# Mutations in a minibinder against a bdelloid NHL repeat-containing protein

Target, an NHL repeat-containing protein from Bdelloidea (possibly a single domain): MKWMEGAKQGIVVAGGQGQGNGLTQLSCPEGVVVDELGTVYVADCGNDRIMRWSKGATQGSVIVGGNGKGGQSNQFNMPFGLSFDRHGNLYVVDYGNHRVQKFNIESNK

Starting minibinder, 64 residues: QFPPAPESREALEAYERRFPRMMRDLEALLENTPFETPEEREAFEQILRQMRARFLERVRAFRQ

The site combined hydrophobic strand residues of the target (Ala14, Phe80, Tyr91, Val93) with Tyr95 and a loop bearing Pro29 and Glu30. The binder covered it with two helices, their connecting loop and an N-terminal loop. All structures and outcomes described here were predicted by computation, and none was measured experimentally.

## Variant 1: Glu40Asp

Binder Glu40, in helix 2, lay against target Val13 and Tyr91 and formed a salt bridge with Lys102. The binder was modified through Glu40Asp, and its predicted affinity rose. Aspartate kept those contacts and added a hydrogen bond to Tyr91, suggesting that the shorter side chain placed its carboxylate better. This variant became the parent sequence.

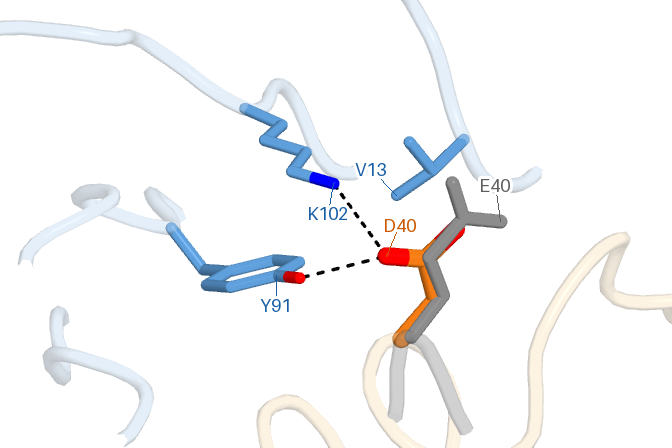
Glu40Asp beside target Val13, Tyr91 and Lys102, with the old side chain gray, the new one orange and target residues blue. Dashes in these pictures mark polar contacts in a single prediction; the text goes by what most predictions agree on, which may be fewer bonds.

## Variant 2: Pro3Trp

Pro3, in the binder's N-terminal loop, rested on target Val32. Once Pro3Trp was in the sequence, predicted affinity was lower. Tryptophan found no lasting partner, the binder shifted, and its Phe2 left target Val40. The compact, rigid proline may have helped position the loop.

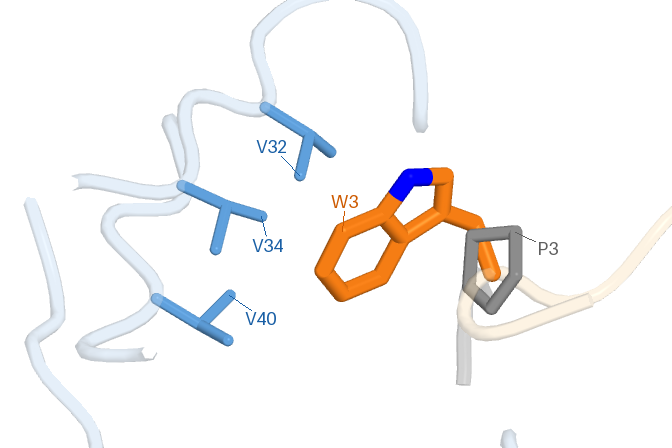
Pro3Trp near target Val32, Val34 and Val40, with the old binder overlaid on the new pose.

## Variant 3: Met22Val and Arg58His

Binder Met22 (helix 1) touched target Phe80 and Tyr95, while Arg58 (helix 2) touched target Pro29 and paired with Glu30. The Met22Val/Arg58His variant was predicted to bind less tightly than the parent sequence. Valine retained both aromatic partners, but histidine made no stable contact and the binder moved. Loss of the salt bridge was a plausible cause, although neither mutation was tested alone.

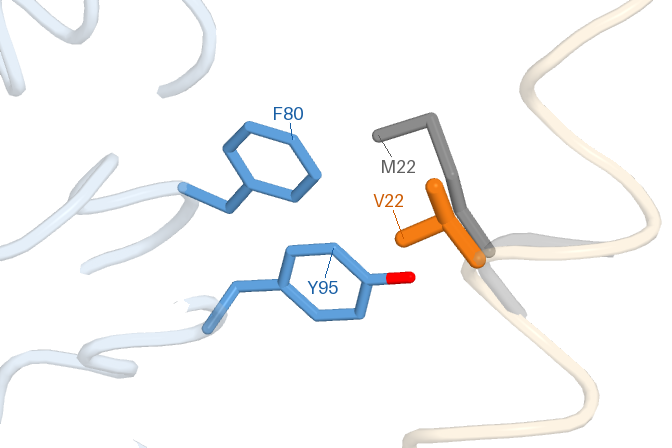
Met22Val beside target Phe80 and Tyr95, with the old binder overlaid on the new pose.

## Variant 4: Pro4Leu and Tyr15Arg

Binder loop residue Pro4 had no consistent contact, whereas Tyr15 (helix 1) touched target Ser27, Pro29, Glu30 and Phe80 and hydrogen-bonded to Glu30. Swapping in Pro4Leu and Tyr15Arg left a weaker predicted binder. Leucine reached target Pro29 and Val32, and arginine formed a salt bridge with Glu30 and a hydrogen bond to the Pro29 backbone. However, the pose changed and binder Leu29, Thr33 and Phe35 all left target Ala14, which may have outweighed the local gains.

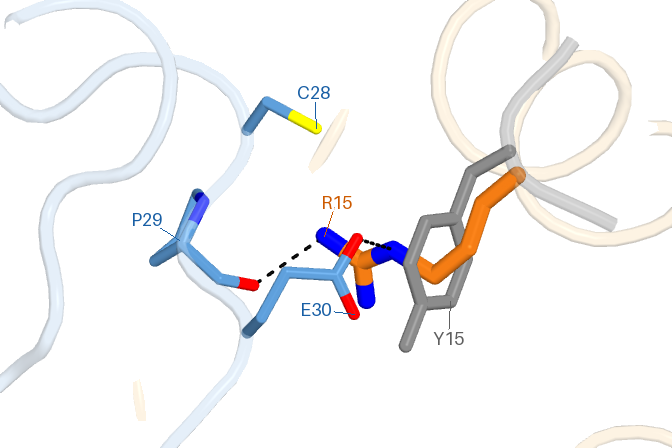
Tyr15Arg beside target Cys28, Pro29 and Glu30, with the old binder overlaid on the new pose.

## Variant 5: Ala43Val and Glu45Gly

In binder helix 2, Ala43 touched target Tyr91, and Glu45 had no persistent partner. Checked in silico, Ala43Val with Glu45Gly looked like an upgrade. Valine contacted target Asp85 as well as Tyr91, while glycine stayed unengaged. Elsewhere, binder Pro4, Leu12 and Tyr15 gained target Trp53, Pro29 and Cys28, respectively. Fuller packing by valine may have helped, but its effect was not isolated. Both mutations entered the parent sequence.

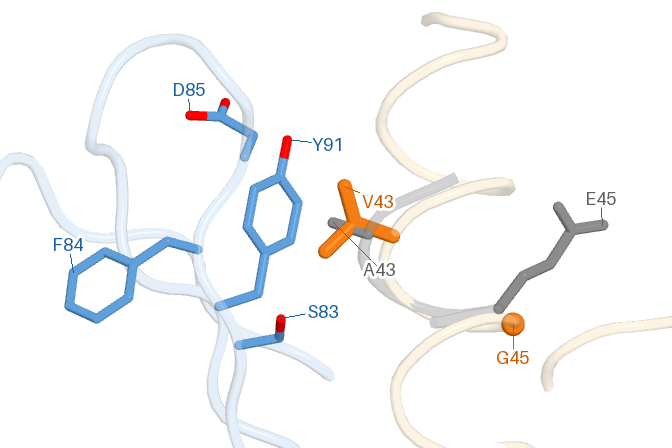
Ala43Val and Glu45Gly with target Ser83, Phe84, Asp85 and Tyr91.

## Variant 6: Tyr15Phe and Phe35Ile

Binder Tyr15 now spanned target Leu26 through Glu30 and Phe80, and Phe35, in the connecting loop, covered target Ala14. When the binder carried Tyr15Phe and Phe35Ile, its predicted affinity fell. Isoleucine still touched Ala14, and phenylalanine kept every partner except Glu30. The missing hydroxyl, and hence its hydrogen bond, offered a likely explanation, though Phe35Ile could also have contributed.

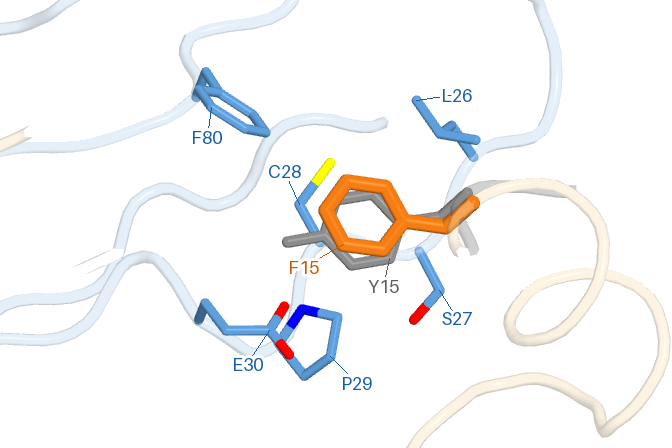
Tyr15Phe with target Leu26, Ser27, Cys28, Pro29, Glu30 and Phe80.

## Variant 7: Phe2Gly and Leu12Ala

Binder Phe2 sat against target Val40 and Trp53, and Leu12 (helix 1) against target Pro29. The binder was altered through Phe2Gly and Leu12Ala, and its computed affinity dropped. Neither small residue maintained contact, and binder Pro4 also left target Trp53. Removing hydrophobic surface at either position could have accounted for the decline.

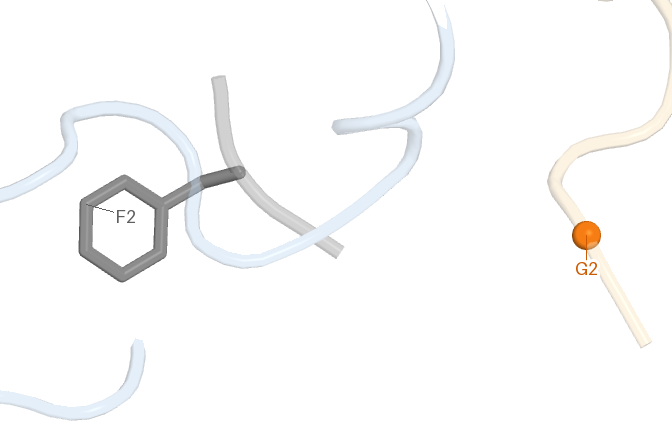
Phe2Gly, with the old binder overlaid on the new pose and no target residue near enough to draw.

## Variant 8: Phe2Gln

Here only binder Phe2, the partner of target Val40 and Trp53, was changed. Once Phe2Gln was in place, modelled affinity was lower. Glutamine held neither contact, and the rest of the interface was preserved. This nonpolar patch therefore appeared to prefer an aromatic ring to a polar amide.

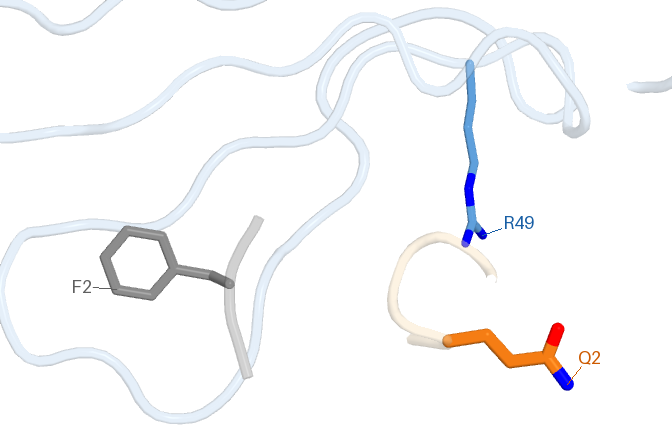
Phe2Gln near target Arg49, with the old binder overlaid on the new pose.

## Variant 9: Ile47Leu

Binder Ile47, in helix 2, nestled against target Gly81, Leu82, Ser83, Tyr91 and Val93. The Ile47Leu complex was predicted to be less tight than that of the parent sequence. Leucine missed Tyr91, and binder Gln46 lost its hydrogen bond to target Ser83. Because leucine and isoleucine are isomers, the position of the branch probably mattered more than size or hydrophobicity.

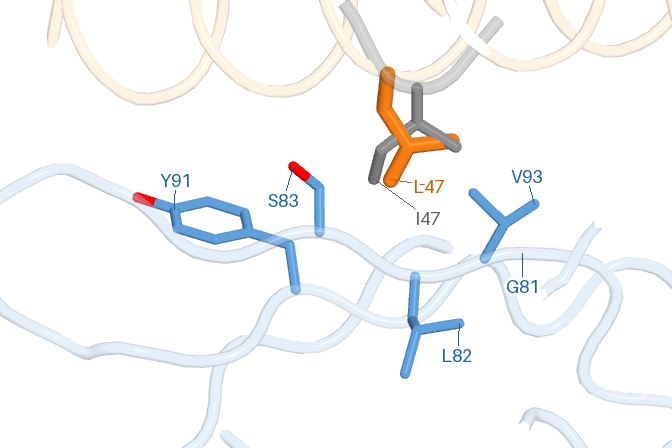
Ile47Leu with target Gly81, Leu82, Ser83, Tyr91 and Val93.

## Variant 10: Asp40Trp

Binder Asp40 touched target Val13, hydrogen-bonded to Tyr91 and paired with Lys102. Swapping in Asp40Trp left a far weaker predicted binder. Tryptophan retained only packing against Tyr91, and the binder shifted, loosening helix 1 from target Leu26, Ser27 and Pro29. The bulky, neutral ring could not replace the salt bridge and probably fitted poorly.

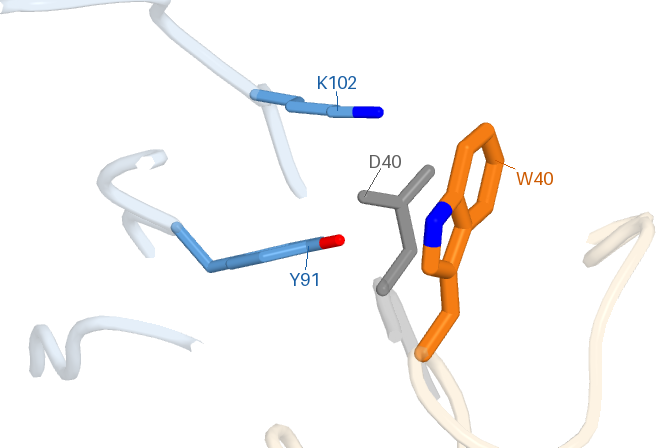
Asp40Trp beside target Tyr91 and Lys102, with the old binder overlaid on the new pose.

## Variant 11: Tyr15Gln and Arg54Lys

Binder Tyr15 lay along the target loop and hydrogen-bonded to Glu30, while Arg54 (helix 2) bonded to the backbone of target Glu30 and Val32. Assessed computationally, Tyr15Gln with Arg54Lys looked like a large downgrade. Glutamine only grazed Ser27, and lysine kept the bond to Val32 but not that to Glu30. Losing both a broad ring and a guanidinium group, which can bridge several acceptors, likely weakened the hold on this loop.

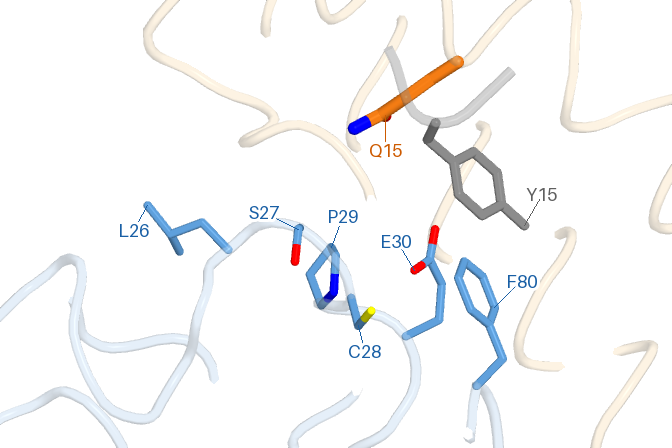
Tyr15Gln with target Leu26, Ser27, Cys28, Pro29, Glu30 and Phe80.

## Variant 12: Phe2Ala and Phe19Asn

Binder Phe2 covered target Val40 and Trp53, and Phe19 (helix 1) met target Phe80. When the binder carried Phe2Ala and Phe19Asn, its predicted affinity fell sharply. Both positions disengaged, the pose moved, and binder Pro4, Leu12 and Tyr15 also lost contacts. The two rings may have helped seat the N-terminal part of the binder.

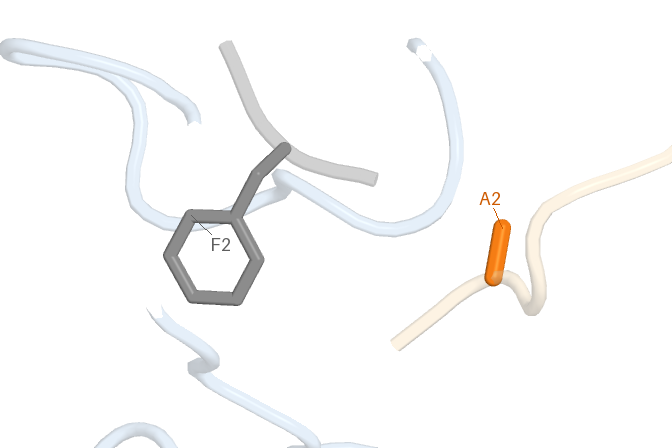
Phe2Ala, with the old binder overlaid on the new pose and no target residue within drawing range.

## Variant 13: Leu12Met and Phe19Tyr

Binder Leu12 and Phe19 touched target Pro29 and Phe80, respectively. The binder was modified through Leu12Met and Phe19Tyr, and its computed affinity fell steeply. Neither replacement held its contact, and binder Tyr15 slipped from target Ser27 and Cys28. A more flexible chain and an added hydroxyl may have disturbed the fit of helix 1, but the contacts did not fully explain so large a loss.

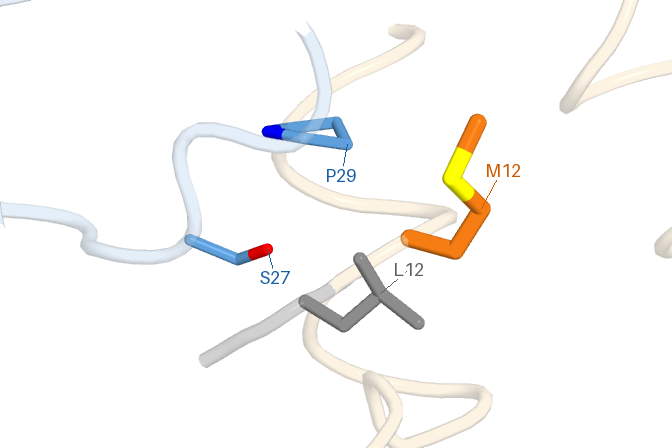
Leu12Met beside target Ser27 and Pro29.

## Variant 14: Pro6Leu and Val43Ile

Binder loop residue Pro6 just brushed target Ser27, and Val43 lay against target Asp85 and Tyr91. Once Pro6Leu and Val43Ile were in the sequence, predicted affinity was lower. Leucine made fuller contact with Ser27 and isoleucine kept both partners, so the contacts did not account for the result.

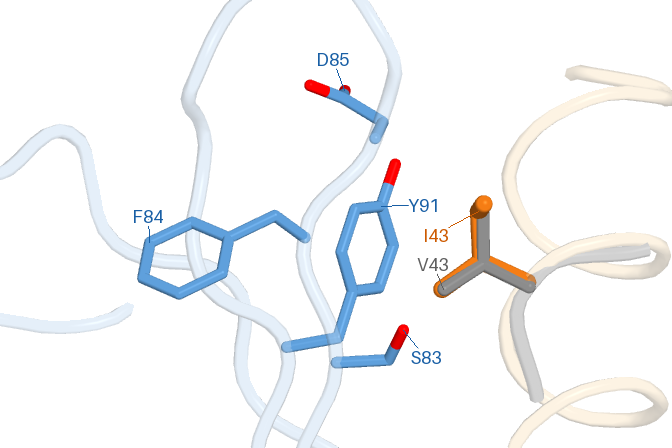
Val43Ile with target Ser83, Phe84, Asp85 and Tyr91.

## Variant 15: Asp40Glu and Val43Ala

Binder Asp40 engaged target Val13, Tyr91 and Lys102, and Val43 engaged target Asp85 and Tyr91. The Asp40Glu/Val43Ala variant, which restored both starting residues, was predicted to bind less tightly than the parent sequence. The hydrogen bond to Tyr91 and the packing against Asp85 disappeared. Since binder Gly45 remained, it was evidently insufficient alone to preserve the earlier gains in full.

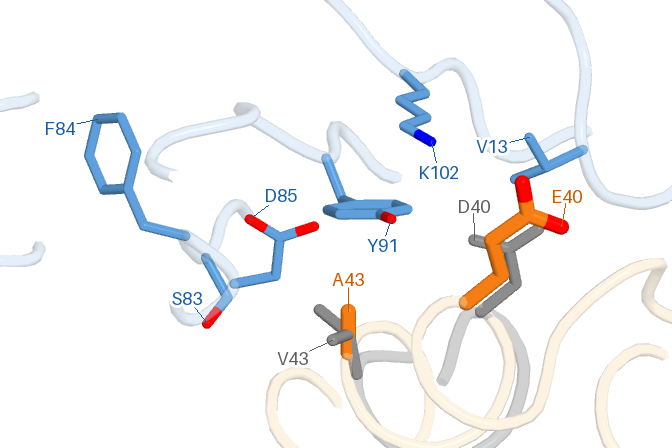
Asp40Glu and Val43Ala with target Val13, Ser83, Phe84, Asp85, Tyr91 and Lys102.

## Variant 16: Gln1Ser and Leu26Met

Binder Gln1 made marginal contact with target Trp53, and binder Leu26 (helix 1) touched target Phe80, Val93 and Tyr95. Swapping in Gln1Ser and Leu26Met produced a stronger predicted binder. Serine stayed free, while methionine kept leucine's partners and reached target His98. That longer reach may have offset the departure of binder Tyr15 and Phe19 from target Phe80, although the mutations were not separated. Both joined the parent sequence.

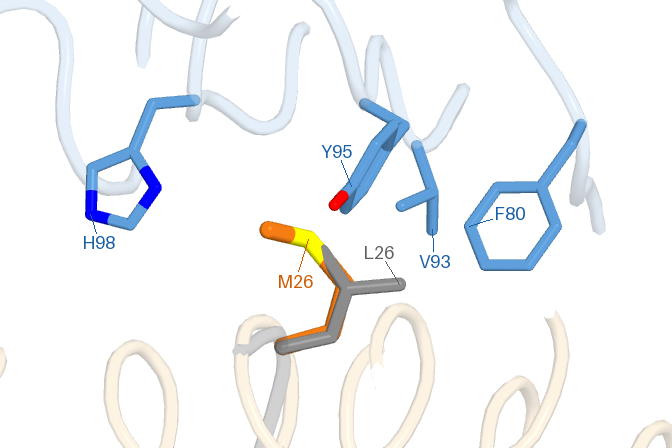
Leu26Met with target Phe80, Val93, Tyr95 and His98.

## Variant 17: Ala11Phe and Leu29His

In binder helix 1, Ala11 touched target Leu26 and shared a backbone hydrogen bond with Ser27, while Leu29 contacted target Ala14, Gly15, His98 and Arg99. Checked in silico, Ala11Phe with Leu29His looked like a severe downgrade. Phenylalanine leaned on Ser27 without the hydrogen bond, histidine scarcely reached His98, and binder Met26 lost that same partner. Added bulk at a close backbone approach, polarity in a packed position, or both may have been responsible.

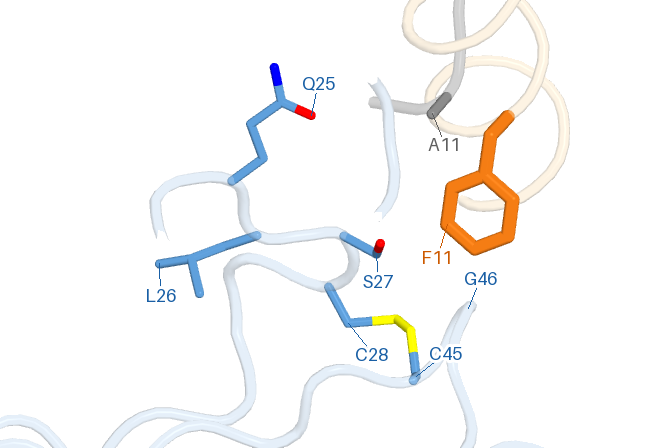
Ala11Phe with target Gln25, Leu26, Ser27, Cys28, Cys45 and Gly46.

## Variant 18: Leu12Asn

Binder Leu12 rested on target Pro29. When the binder carried Leu12Asn, its predicted affinity fell. Asparagine lost this contact, and the backbone bond between binder Ala11 and target Ser27 also disappeared. Leucine's hydrophobic contact with the proline ring probably steadied this end of helix 1.

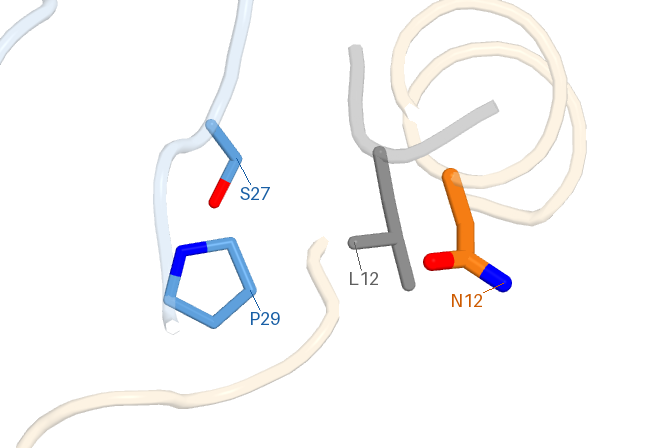
Leu12Asn beside target Ser27 and Pro29.

## Final design: Gln1Ser, Leu26Met, Glu40Asp, Ala43Val and Glu45Gly

Variant 16 was the best overall and was predicted to bind far better than the starting design, with a confidently modelled interface.

Final sequence: SFPPAPESREALEAYERRFPRMMRDMEALLENTPFETPEDREVFGQILRQMRARFLERVRAFRQ

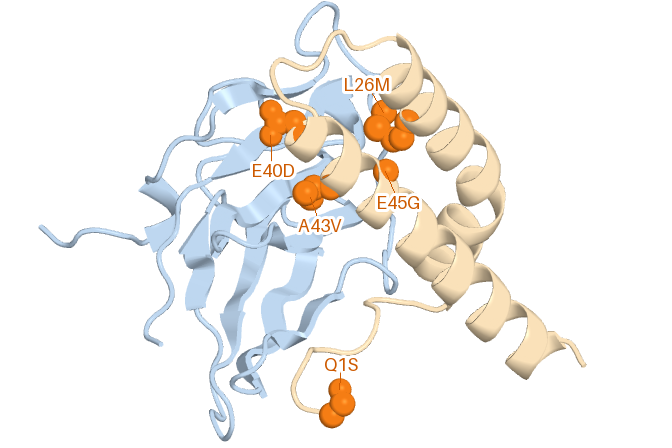
The final complex, with the target pale blue, the binder pale orange and side chains that differ from the start as orange spheres.

On the target's strands, the predictions favored closely fitted hydrophobic side chains, particularly isoleucine over leucine at binder position 47. Met26, Leu29 and Val43 were also favored, although only in paired mutations, and Phe44 and Met51 added packing but were never varied. Position 40 did best with a short acid able to engage both target Tyr91 and Lys102.

Along the target loop from Leu26 to Glu30, the predictions favored binder Leu12 and, on evidence from paired mutations, a small Ala11, the ring and hydroxyl of Tyr15, and arginines at 54 and 58. They also favored Phe2 against target Val40 and Trp53, and possibly retaining Phe19. They disfavored small or polar residues at binder positions 2 and 12, tryptophan at 3 or 40, and mutations that shifted the binder's pose, even when these created new local contacts.